Side-chain chemistry at a nanobody interface

How does a binder hold a surface where acidic, basic and greasy side chains sit close together on a helix, next to the polar backbone of a strand? Burying a charge or a hydrogen-bonding group costs it its water, so the binder must offer something in return. We meet this problem in a bacterial cytoplasmic protein, the target of our nanobody.

The target sequence is MVVGLLQLDVRVPEAHSLKDKRSVVKRLKDQLRGRFNVAVAEVDANDTWQRATLGLSAVGEDRAYVQGLLDQVTEWVRMTRLVELIRVDAEYLSAQEGDA

The starting nanobody is EVQLVESGGGVVQPGGSLRLSCAASGFTFSSYNMYWYRQAAGIERELIASITSNGWIPYADSVKGRFTISRDNSENTMYLQMNSLRAEDTGLYYCVKESGPGGGKTVDVSRDHWGQGTLVTVSS

In silico complex, binder last:
Amino acid sequence: MVVGLLQLDVRVPEAHSLKDKRSVVKRLKDQLRGRFNVAVAEVDANDTWQRATLGLSAVGEDRAYVQGLLDQVTEWVRMTRLVELIRVDAEYLSAQEGDA
Amino acid sequence: EVQLVESGGGVVQPGGSLRLSCAASGFTFSSYNMYWYRQAAGIERELIASITSNGWIPYADSVKGRFTISRDNSENTMYLQMNSLRAEDTGLYYCVKESGPGGGKTVDVSRDHWGQGTLVTVSS
């Protein structure tokens, strides 16, 4: 069993208020949940109107499957015009590696 | 050193076709996600097509159905077939290499490597 963790830092360049940011981020999260088998949440306390951090997780049988899924998420976010992707951090955890 | 050399740009009439090439060297080509961006005058750069190291291929809505990205890992070359070209496709087309290999732990988009670009002009 492998767990993948993905943190995405994005800019919301068209947001002109916190309400605009929340709307865009909610739409992004809904689209991610609808397109990919992932859990997704906004994970920062940063209240700037034009930046957000998303945390995502996926589980699967092996590294290749989980990595491929999270790569597709990342590339979809890079392509979308909802936000501008700034930074990606990914980690992969094995249940057996966690016992060490 | 990383080198990305674009070619195949030119002047074409609306409805025409062009095929862009990107010759890559200085890295393990098959391990990296690769991208085509374009930039029209006075407009920010637009990501139009991606091809991941594992073969997943997303397109921007503005080009979907008209453009086809591909890669040949044995020739270290990425391609963009552009059909049904429109005036709004005019711009400088860049080949871009992701800063870390596909599935890498940390990727900083500001460190992606960019070619010099090849100019595409669509005019009657």

All structures and binding changes here are computed by a model, not measured. Numbering runs sequentially along each chain rather than by an antibody scheme. Mutations are always in the binder, and each variant is compared with the reference, the best design so far.

1. What happens to affinity when Trp56Ser/Gly102Thr is introduced? Predicted affinity falls sharply. In the reference, Trp56 in the CDR2 loop lies against target Gln72 and Glu75, while Gly102 in CDR3 grazes target Gln67. The variant has no reliable pose to inspect. Serine may leave the helix poorly covered, but we cannot separate that from the loss of a flexible glycine.

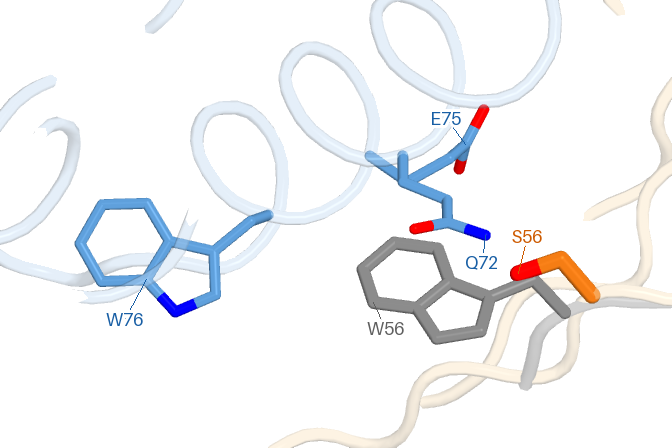
Trp56Ser beside target Gln72, Glu75 and Trp76, with the old side chain gray, the new one orange and target residues blue. In every panel, a dashed line is a polar contact in that particular model; the discussion ignores those that don't recur across predictions.

2. Is Ser50Arg expected to enhance or reduce affinity? It is expected to reduce it greatly. Ser50 in CDR2 only brushes target Glu75 and Met79, and with arginine the binder cannot be placed confidently. A positive charge near a glutamate sounds attractive, but there is probably no room for so long a side chain.

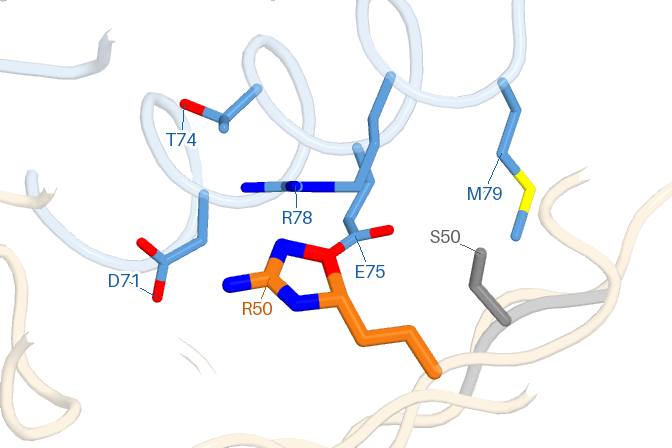
Ser50Arg with target Asp71, Glu75, Arg78 and Met79.

3. Would Tyr35Asp/Gly102Leu bind better or worse than the reference? Worse, the model predicts. Tyr35 in CDR1 rests against target Glu75 and Arg78 and hydrogen-bonds to both, whereas the variant's contacts are uncertain. Aspartate could repel that glutamate, or leucine could crowd CDR3, and either might account for the loss.

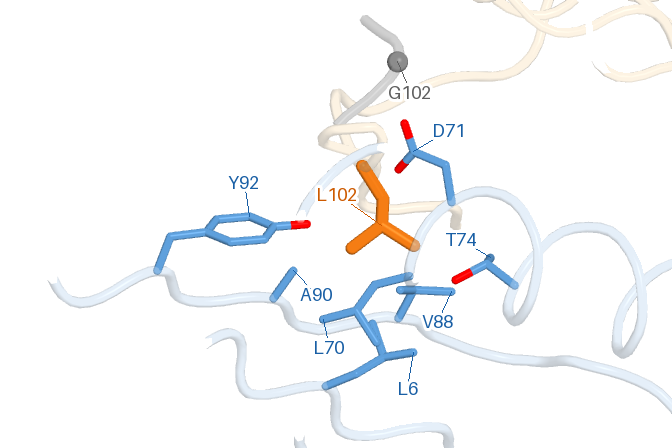
Gly102Leu laid onto the reference pose, near target Leu70, Asp71, Val88 and Tyr92.

4. If Val109Pro were made, would it lose grip on the target? Yes, its predicted grip loosens. Val109 in CDR3 touches target Leu85 and Ile86 and pairs with the latter's backbone. No dependable pose emerges for the variant, but proline lacks an amide hydrogen and restricts the chain, so it likely disturbs this pairing.

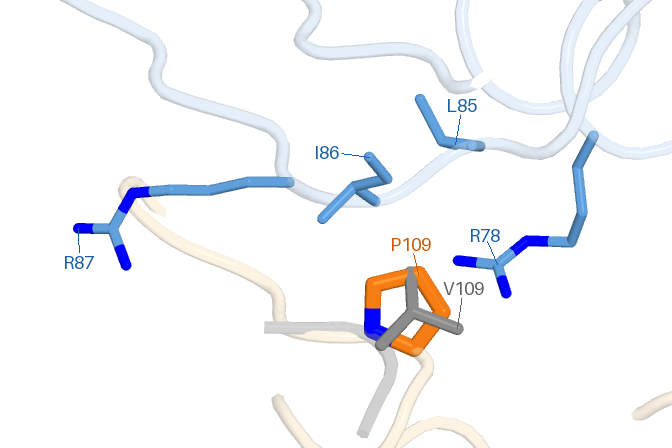
Val109Pro with target Arg78, Leu85, Ile86 and Arg87.

5. What consequence does Glu98Arg have for binding? Modelled binding becomes much weaker. Glu98 in CDR3 forms a salt bridge with target Arg78, although it also sits near the like charge of target Glu75. The variant's placement is unresolved. Reversing the charge presumably costs more beside the arginine than it gains beside the glutamate.

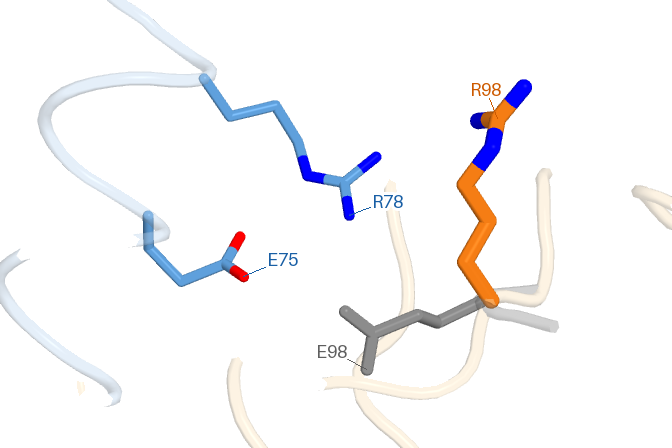
Glu98Arg laid onto the reference pose, with target Glu75 and Arg78.

6. How would you describe the impact of Trp56Asn/Val109Leu? Strongly negative, by prediction. The mutations alter both the contact with target Gln72 and Glu75 on the helix and that with target Leu85 and Ile86 on the strand, and no convincing complex results. Asparagine offers little nonpolar surface and leucine favors strands less than valine, so both are suspects.

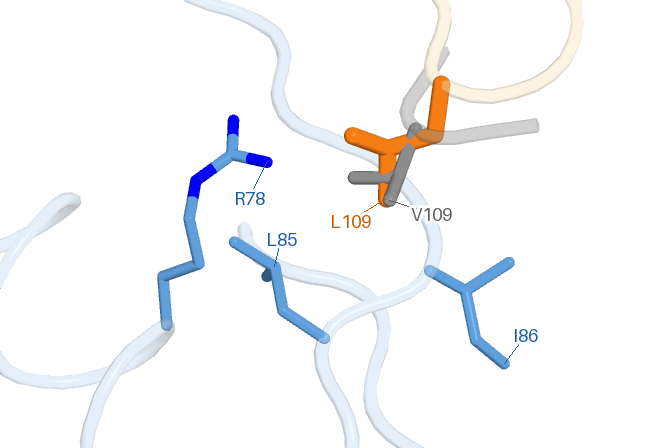
Val109Leu with target Arg78, Leu85 and Ile86.

7. What happens to affinity with Pro58Met/Lys105Gly? Computed affinity rises, and this variant becomes the reference. Pro58 in CDR2 touches target Met79, while methionine reaches target Trp76 as well. In CDR3, position 105 keeps its backbone hydrogen bond to target Ala90. The broader hydrophobic contact is a plausible cause, though glycine may also contribute.

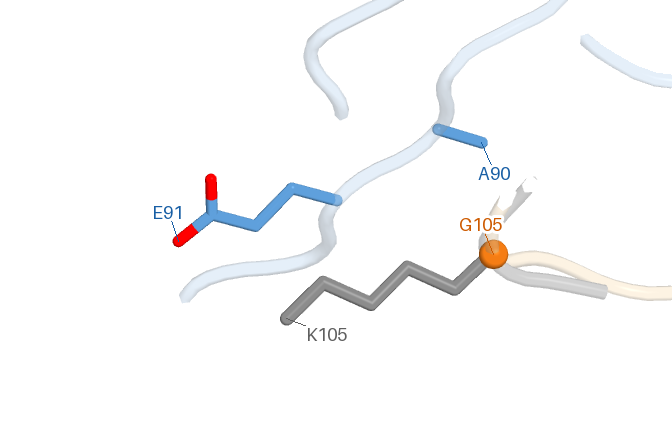
Lys105Gly with target Ala90 and Glu91.

8. Is Gly105Tyr expected to be affinity-enhancing or affinity-reducing? It is expected to be neither, so glycine stays. Both residues make the same backbone hydrogen bond to target Ala90. A contact made through the main chain can apparently accept very different side chains, at least in this design.

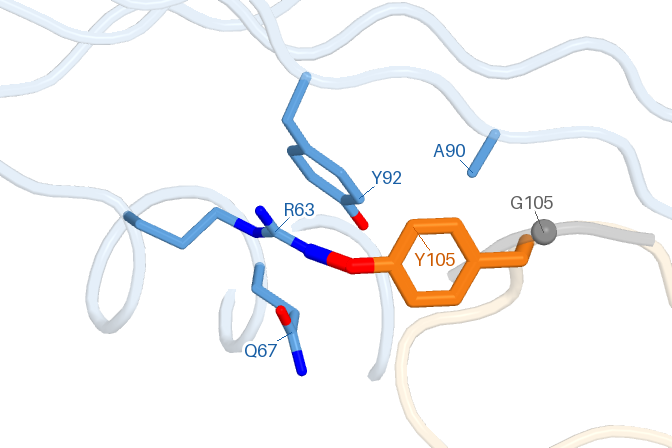
Gly105Tyr with target Arg63, Gln67, Ala90 and Tyr92.

9. Would Ser50Tyr bind better or worse than the reference? It is predicted to bind far worse. Serine sits just within reach of target Glu75 and Met79, and tyrosine yields no trustworthy arrangement. Two large side chains of different chemistry now fare poorly here, which points to limited space.

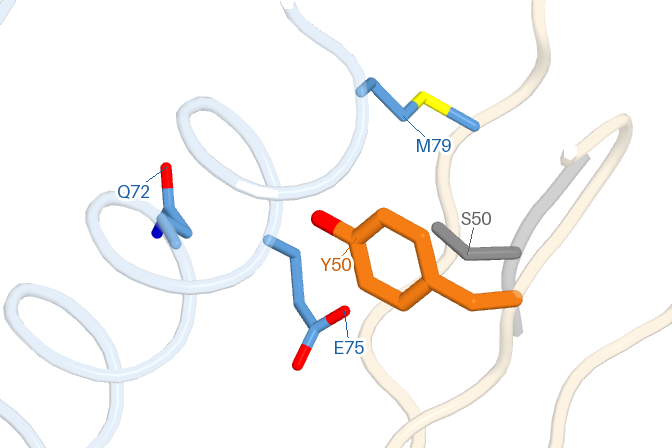
Ser50Tyr with target Gln72, Glu75 and Met79.

10. Would the Tyr35Asn variant lose grip? No, its modelled grip tightens, and it becomes the reference. Asparagine keeps the hydrogen bond to target Glu75 but gives up the ring's packing and the bond to target Arg78. Meanwhile binder Asn33 gains a hydrogen bond to that glutamate, and binder Glu98 and Val107 settle against target Arg78 and Val88, respectively. A smaller residue may let its neighbors approach, without the charge that aspartate brings.

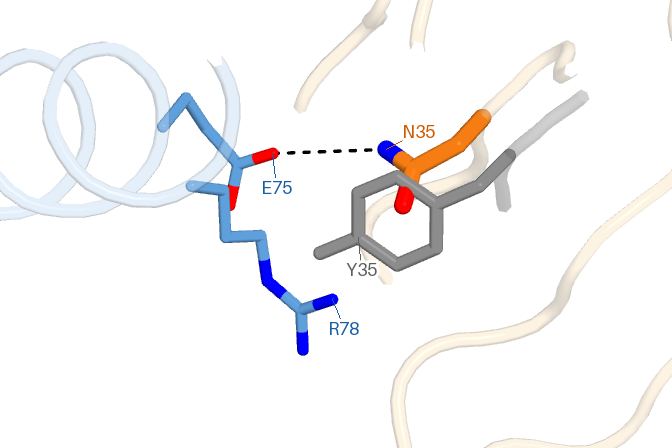
Tyr35Asn with target Glu75 and Arg78.

11. What does Glu98Ile/Val109Leu do to binding? Predicted binding becomes much weaker. Isoleucine still touches target Arg78, but the salt bridge is gone. Leucine still touches target Leu85 and Ile86, but the backbone hydrogen bond is gone. Other contacts shift too, including a new bond from binder Gly102 to target Gln67. Packing alone seems a poor substitute for the polar links, though we cannot apportion the loss.

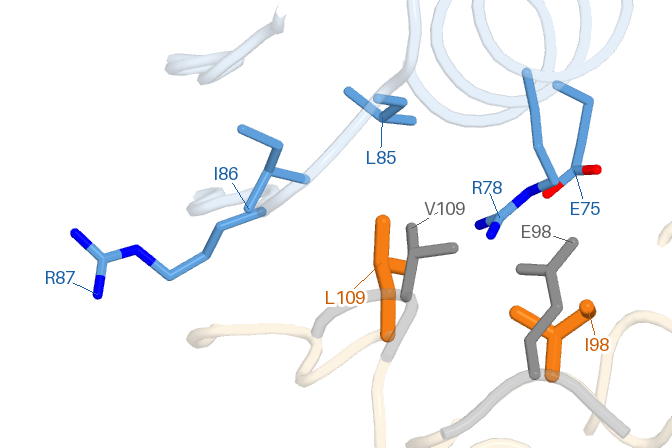
Glu98Ile/Val109Leu with target Glu75, Arg78, Leu85 and Ile86.

12. How would you judge the impact of Met58Thr? The model makes it strongly negative. In the reference, Met58 spans target Glu75, Trp76 and Met79, and with threonine no clear binding mode remains. This single mutation suggests that the patch needs more nonpolar reach than a short, polar side chain provides.

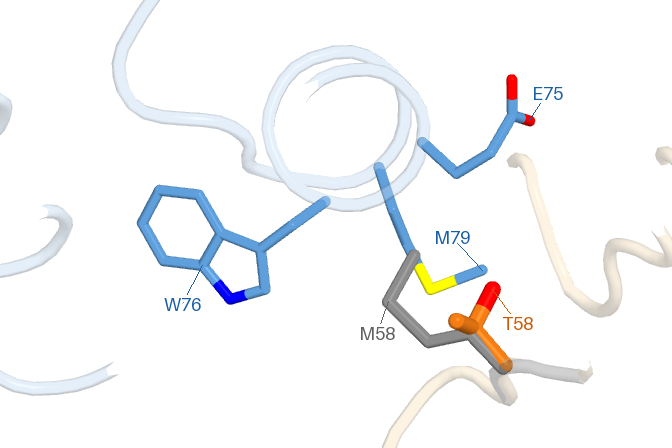
Met58Thr laid onto the reference pose, with target Glu75, Trp76 and Met79.

13. What happens to affinity when Asn33Lys is introduced? Predicted affinity drops steeply. Asn33 in CDR1 hydrogen-bonds to target Glu75, and the lysine variant cannot be positioned reliably. Lysine could in principle pair with that acid, but it may be too long or come too near target Arg78.

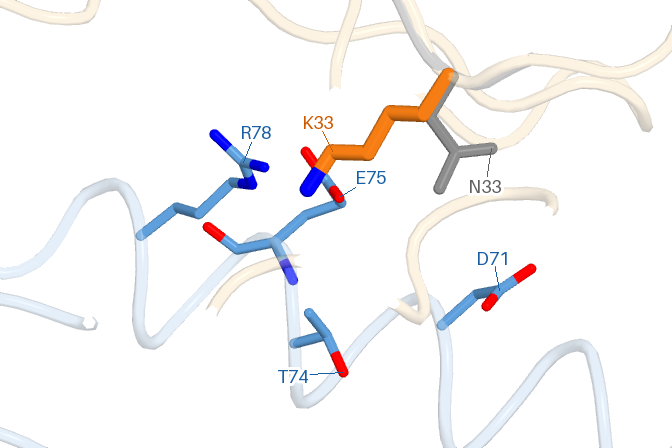
Asn33Lys laid onto the reference pose, with target Asp71, Glu75 and Arg78.

14. Should we expect Trp56Val to enhance or reduce affinity? It is expected to enhance it, and valine joins the reference. Tryptophan covers target Gln72 and Glu75, whereas valine nestles against target Gly68, Asp71 and Gln72. Binder Thr52 now touches and hydrogen-bonds to target Asp71, and binder Ser50 meets target Glu75, although binder Asn33, Gly103 and Val107 each lose a contact. A compact hydrophobic residue seems to seat CDR2 more closely on the helix.

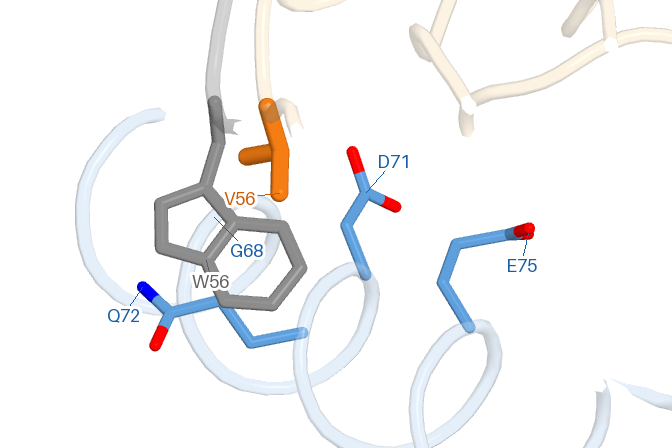
Trp56Val with target Gly68, Asp71, Gln72 and Glu75.

15. Would Asn54Arg/Val56Ile bind better or worse than the reference? Far worse, as computed. Position 54 in CDR2 shifts its contact from target Gln67 to Ala64, and isoleucine keeps target Gly68 and Gln72 but misses Asp71. Binder Thr52 also loses its hold on target Asp71 and Glu75. One or both of the larger side chains may push the loop away.

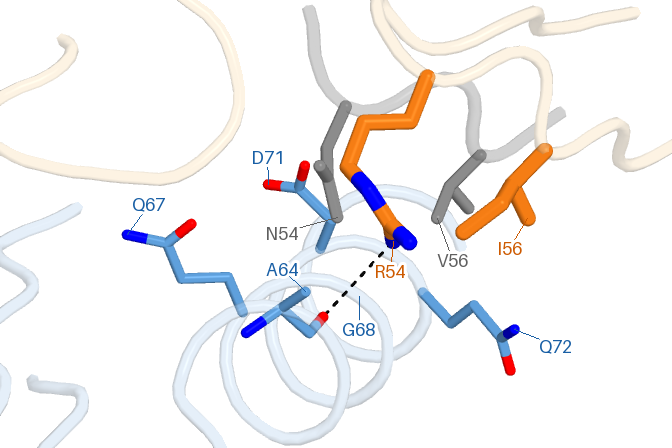
Asn54Arg/Val56Ile with target Ala64, Gln67, Gly68, Asp71 and Gln72.

16. If Ser53Phe were made, would it lose grip? Yes, its predicted grip loosens greatly. Ser53 in CDR2 makes only glancing contact with target Gln67, and the variant has no credible pose, so contacts do not explain the size of the loss. The ring may crowd the interface or distort the loop.

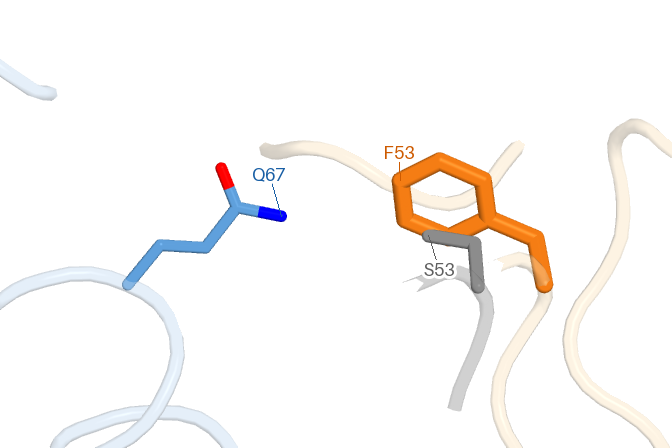
Ser53Phe with target Gln67.

17. What consequence does Thr106Glu have? Modelled binding becomes weaker. Thr106 in CDR3 leans on target Arg87 and hydrogen-bonds to target Asp89. Glutamate keeps the packing and adds a salt bridge to the arginine, but forfeits the hydrogen bond. The bridge may not repay that loss and the cost of bringing two acids close together.

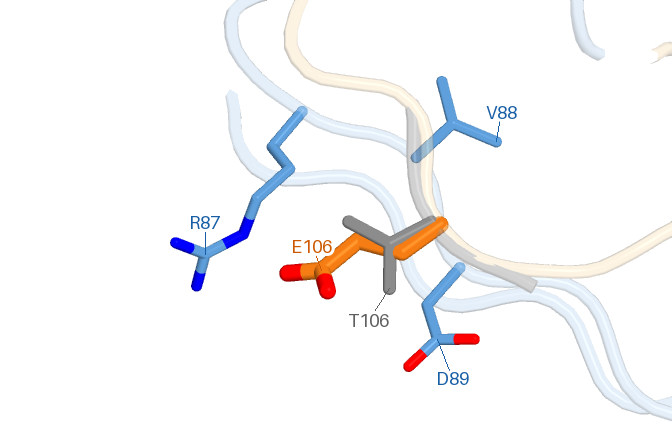
Thr106Glu with target Arg87, Val88 and Asp89.

18. How would you describe the impact of Gly103Tyr/Gly105Tyr? Very negative, according to the prediction. Tyr103 lies against target Arg63 and Gln67, but the glycines' backbone hydrogen bonds to target Arg63 and Ala90 both disappear, and binder Thr52 and Asn54 lose helix contacts. Tyr105 alone is tolerated in an earlier reference, so we may suspect Tyr103 or the combination, though the surrounding design has also changed.

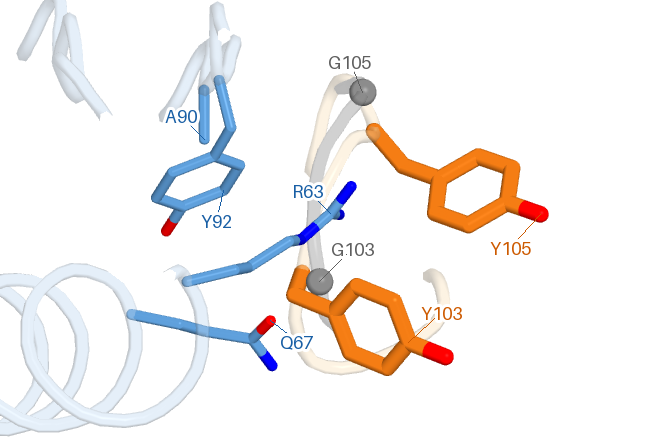
Gly103Tyr/Gly105Tyr with target Arg63, Gln67, Ala90 and Tyr92.

19. What happens to affinity with Gly105Met/Thr106Val? Computed affinity falls a long way. Methionine only skims the target strand, and the backbone bond to target Ala90 is lost. Valine touches target Arg87 and Asp89 but has no hydroxyl to bond to the aspartate. Binder Thr52, Asn54 and Val56 also lose contacts, suggesting that a disturbance along the strand spreads to the helix.

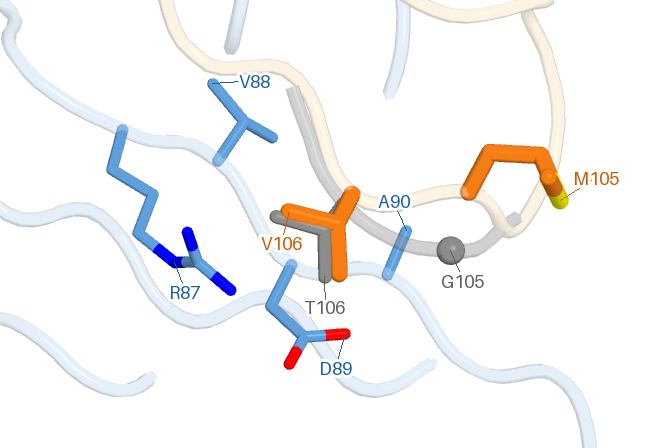
Gly105Met/Thr106Val with target Arg87, Val88, Asp89 and Ala90.

The best design overall is variant 14, which carries Tyr35Asn/Trp56Val/Pro58Met/Lys105Gly and is predicted to bind far better than the start, with a confidently modelled interface.

Its sequence is EVQLVESGGGVVQPGGSLRLSCAASGFTFSSYNMNWYRQAAGIERELIASITSNGVIMYADSVKGRFTISRDNSENTMYLQMNSLRAEDTGLYYCVKESGPGGGGTVDVSRDHWGQGTLVTVSS

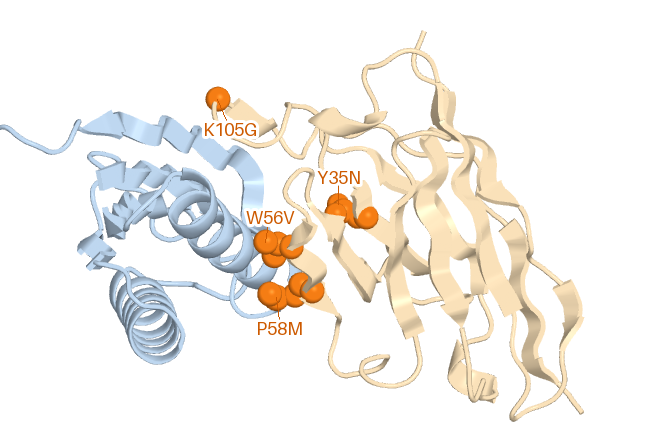
The whole final complex, with the target pale blue, the binder pale orange and side chains that differ from the start as orange spheres.

So what does this target want? On the helix, the predictions favor hydrophobic side chains of matched size: compact valine at binder position 56, against target Gly68, Asp71 and Gln72, and long methionine at 58, across target Trp76 and Met79. Binder framework residues Leu47 and Ala60 also meet Met79. Small hydroxyl groups serve the acids, with binder Ser50 bonding to target Glu75 and binder Thr52 to target Asp71, and neutral asparagine is favored at binder positions 33 and 35. Target Arg78 takes salt bridges from binder Glu98 and Asp112.

On the strand, the predictions favor backbone pairing of binder Gly105, Val107 and Val109 with target Ala90, Val88 and Ile86, supported by binder Thr106 bonding to target Asp89. They disfavor bulk at binder positions 50 and 53, and possibly 103, as well as positive charge at 33 or 98, threonine at 58, glutamate at 106 and proline at 109. The favored side chains are those that fit their own spot while leaving both the helix and strand contacts in place.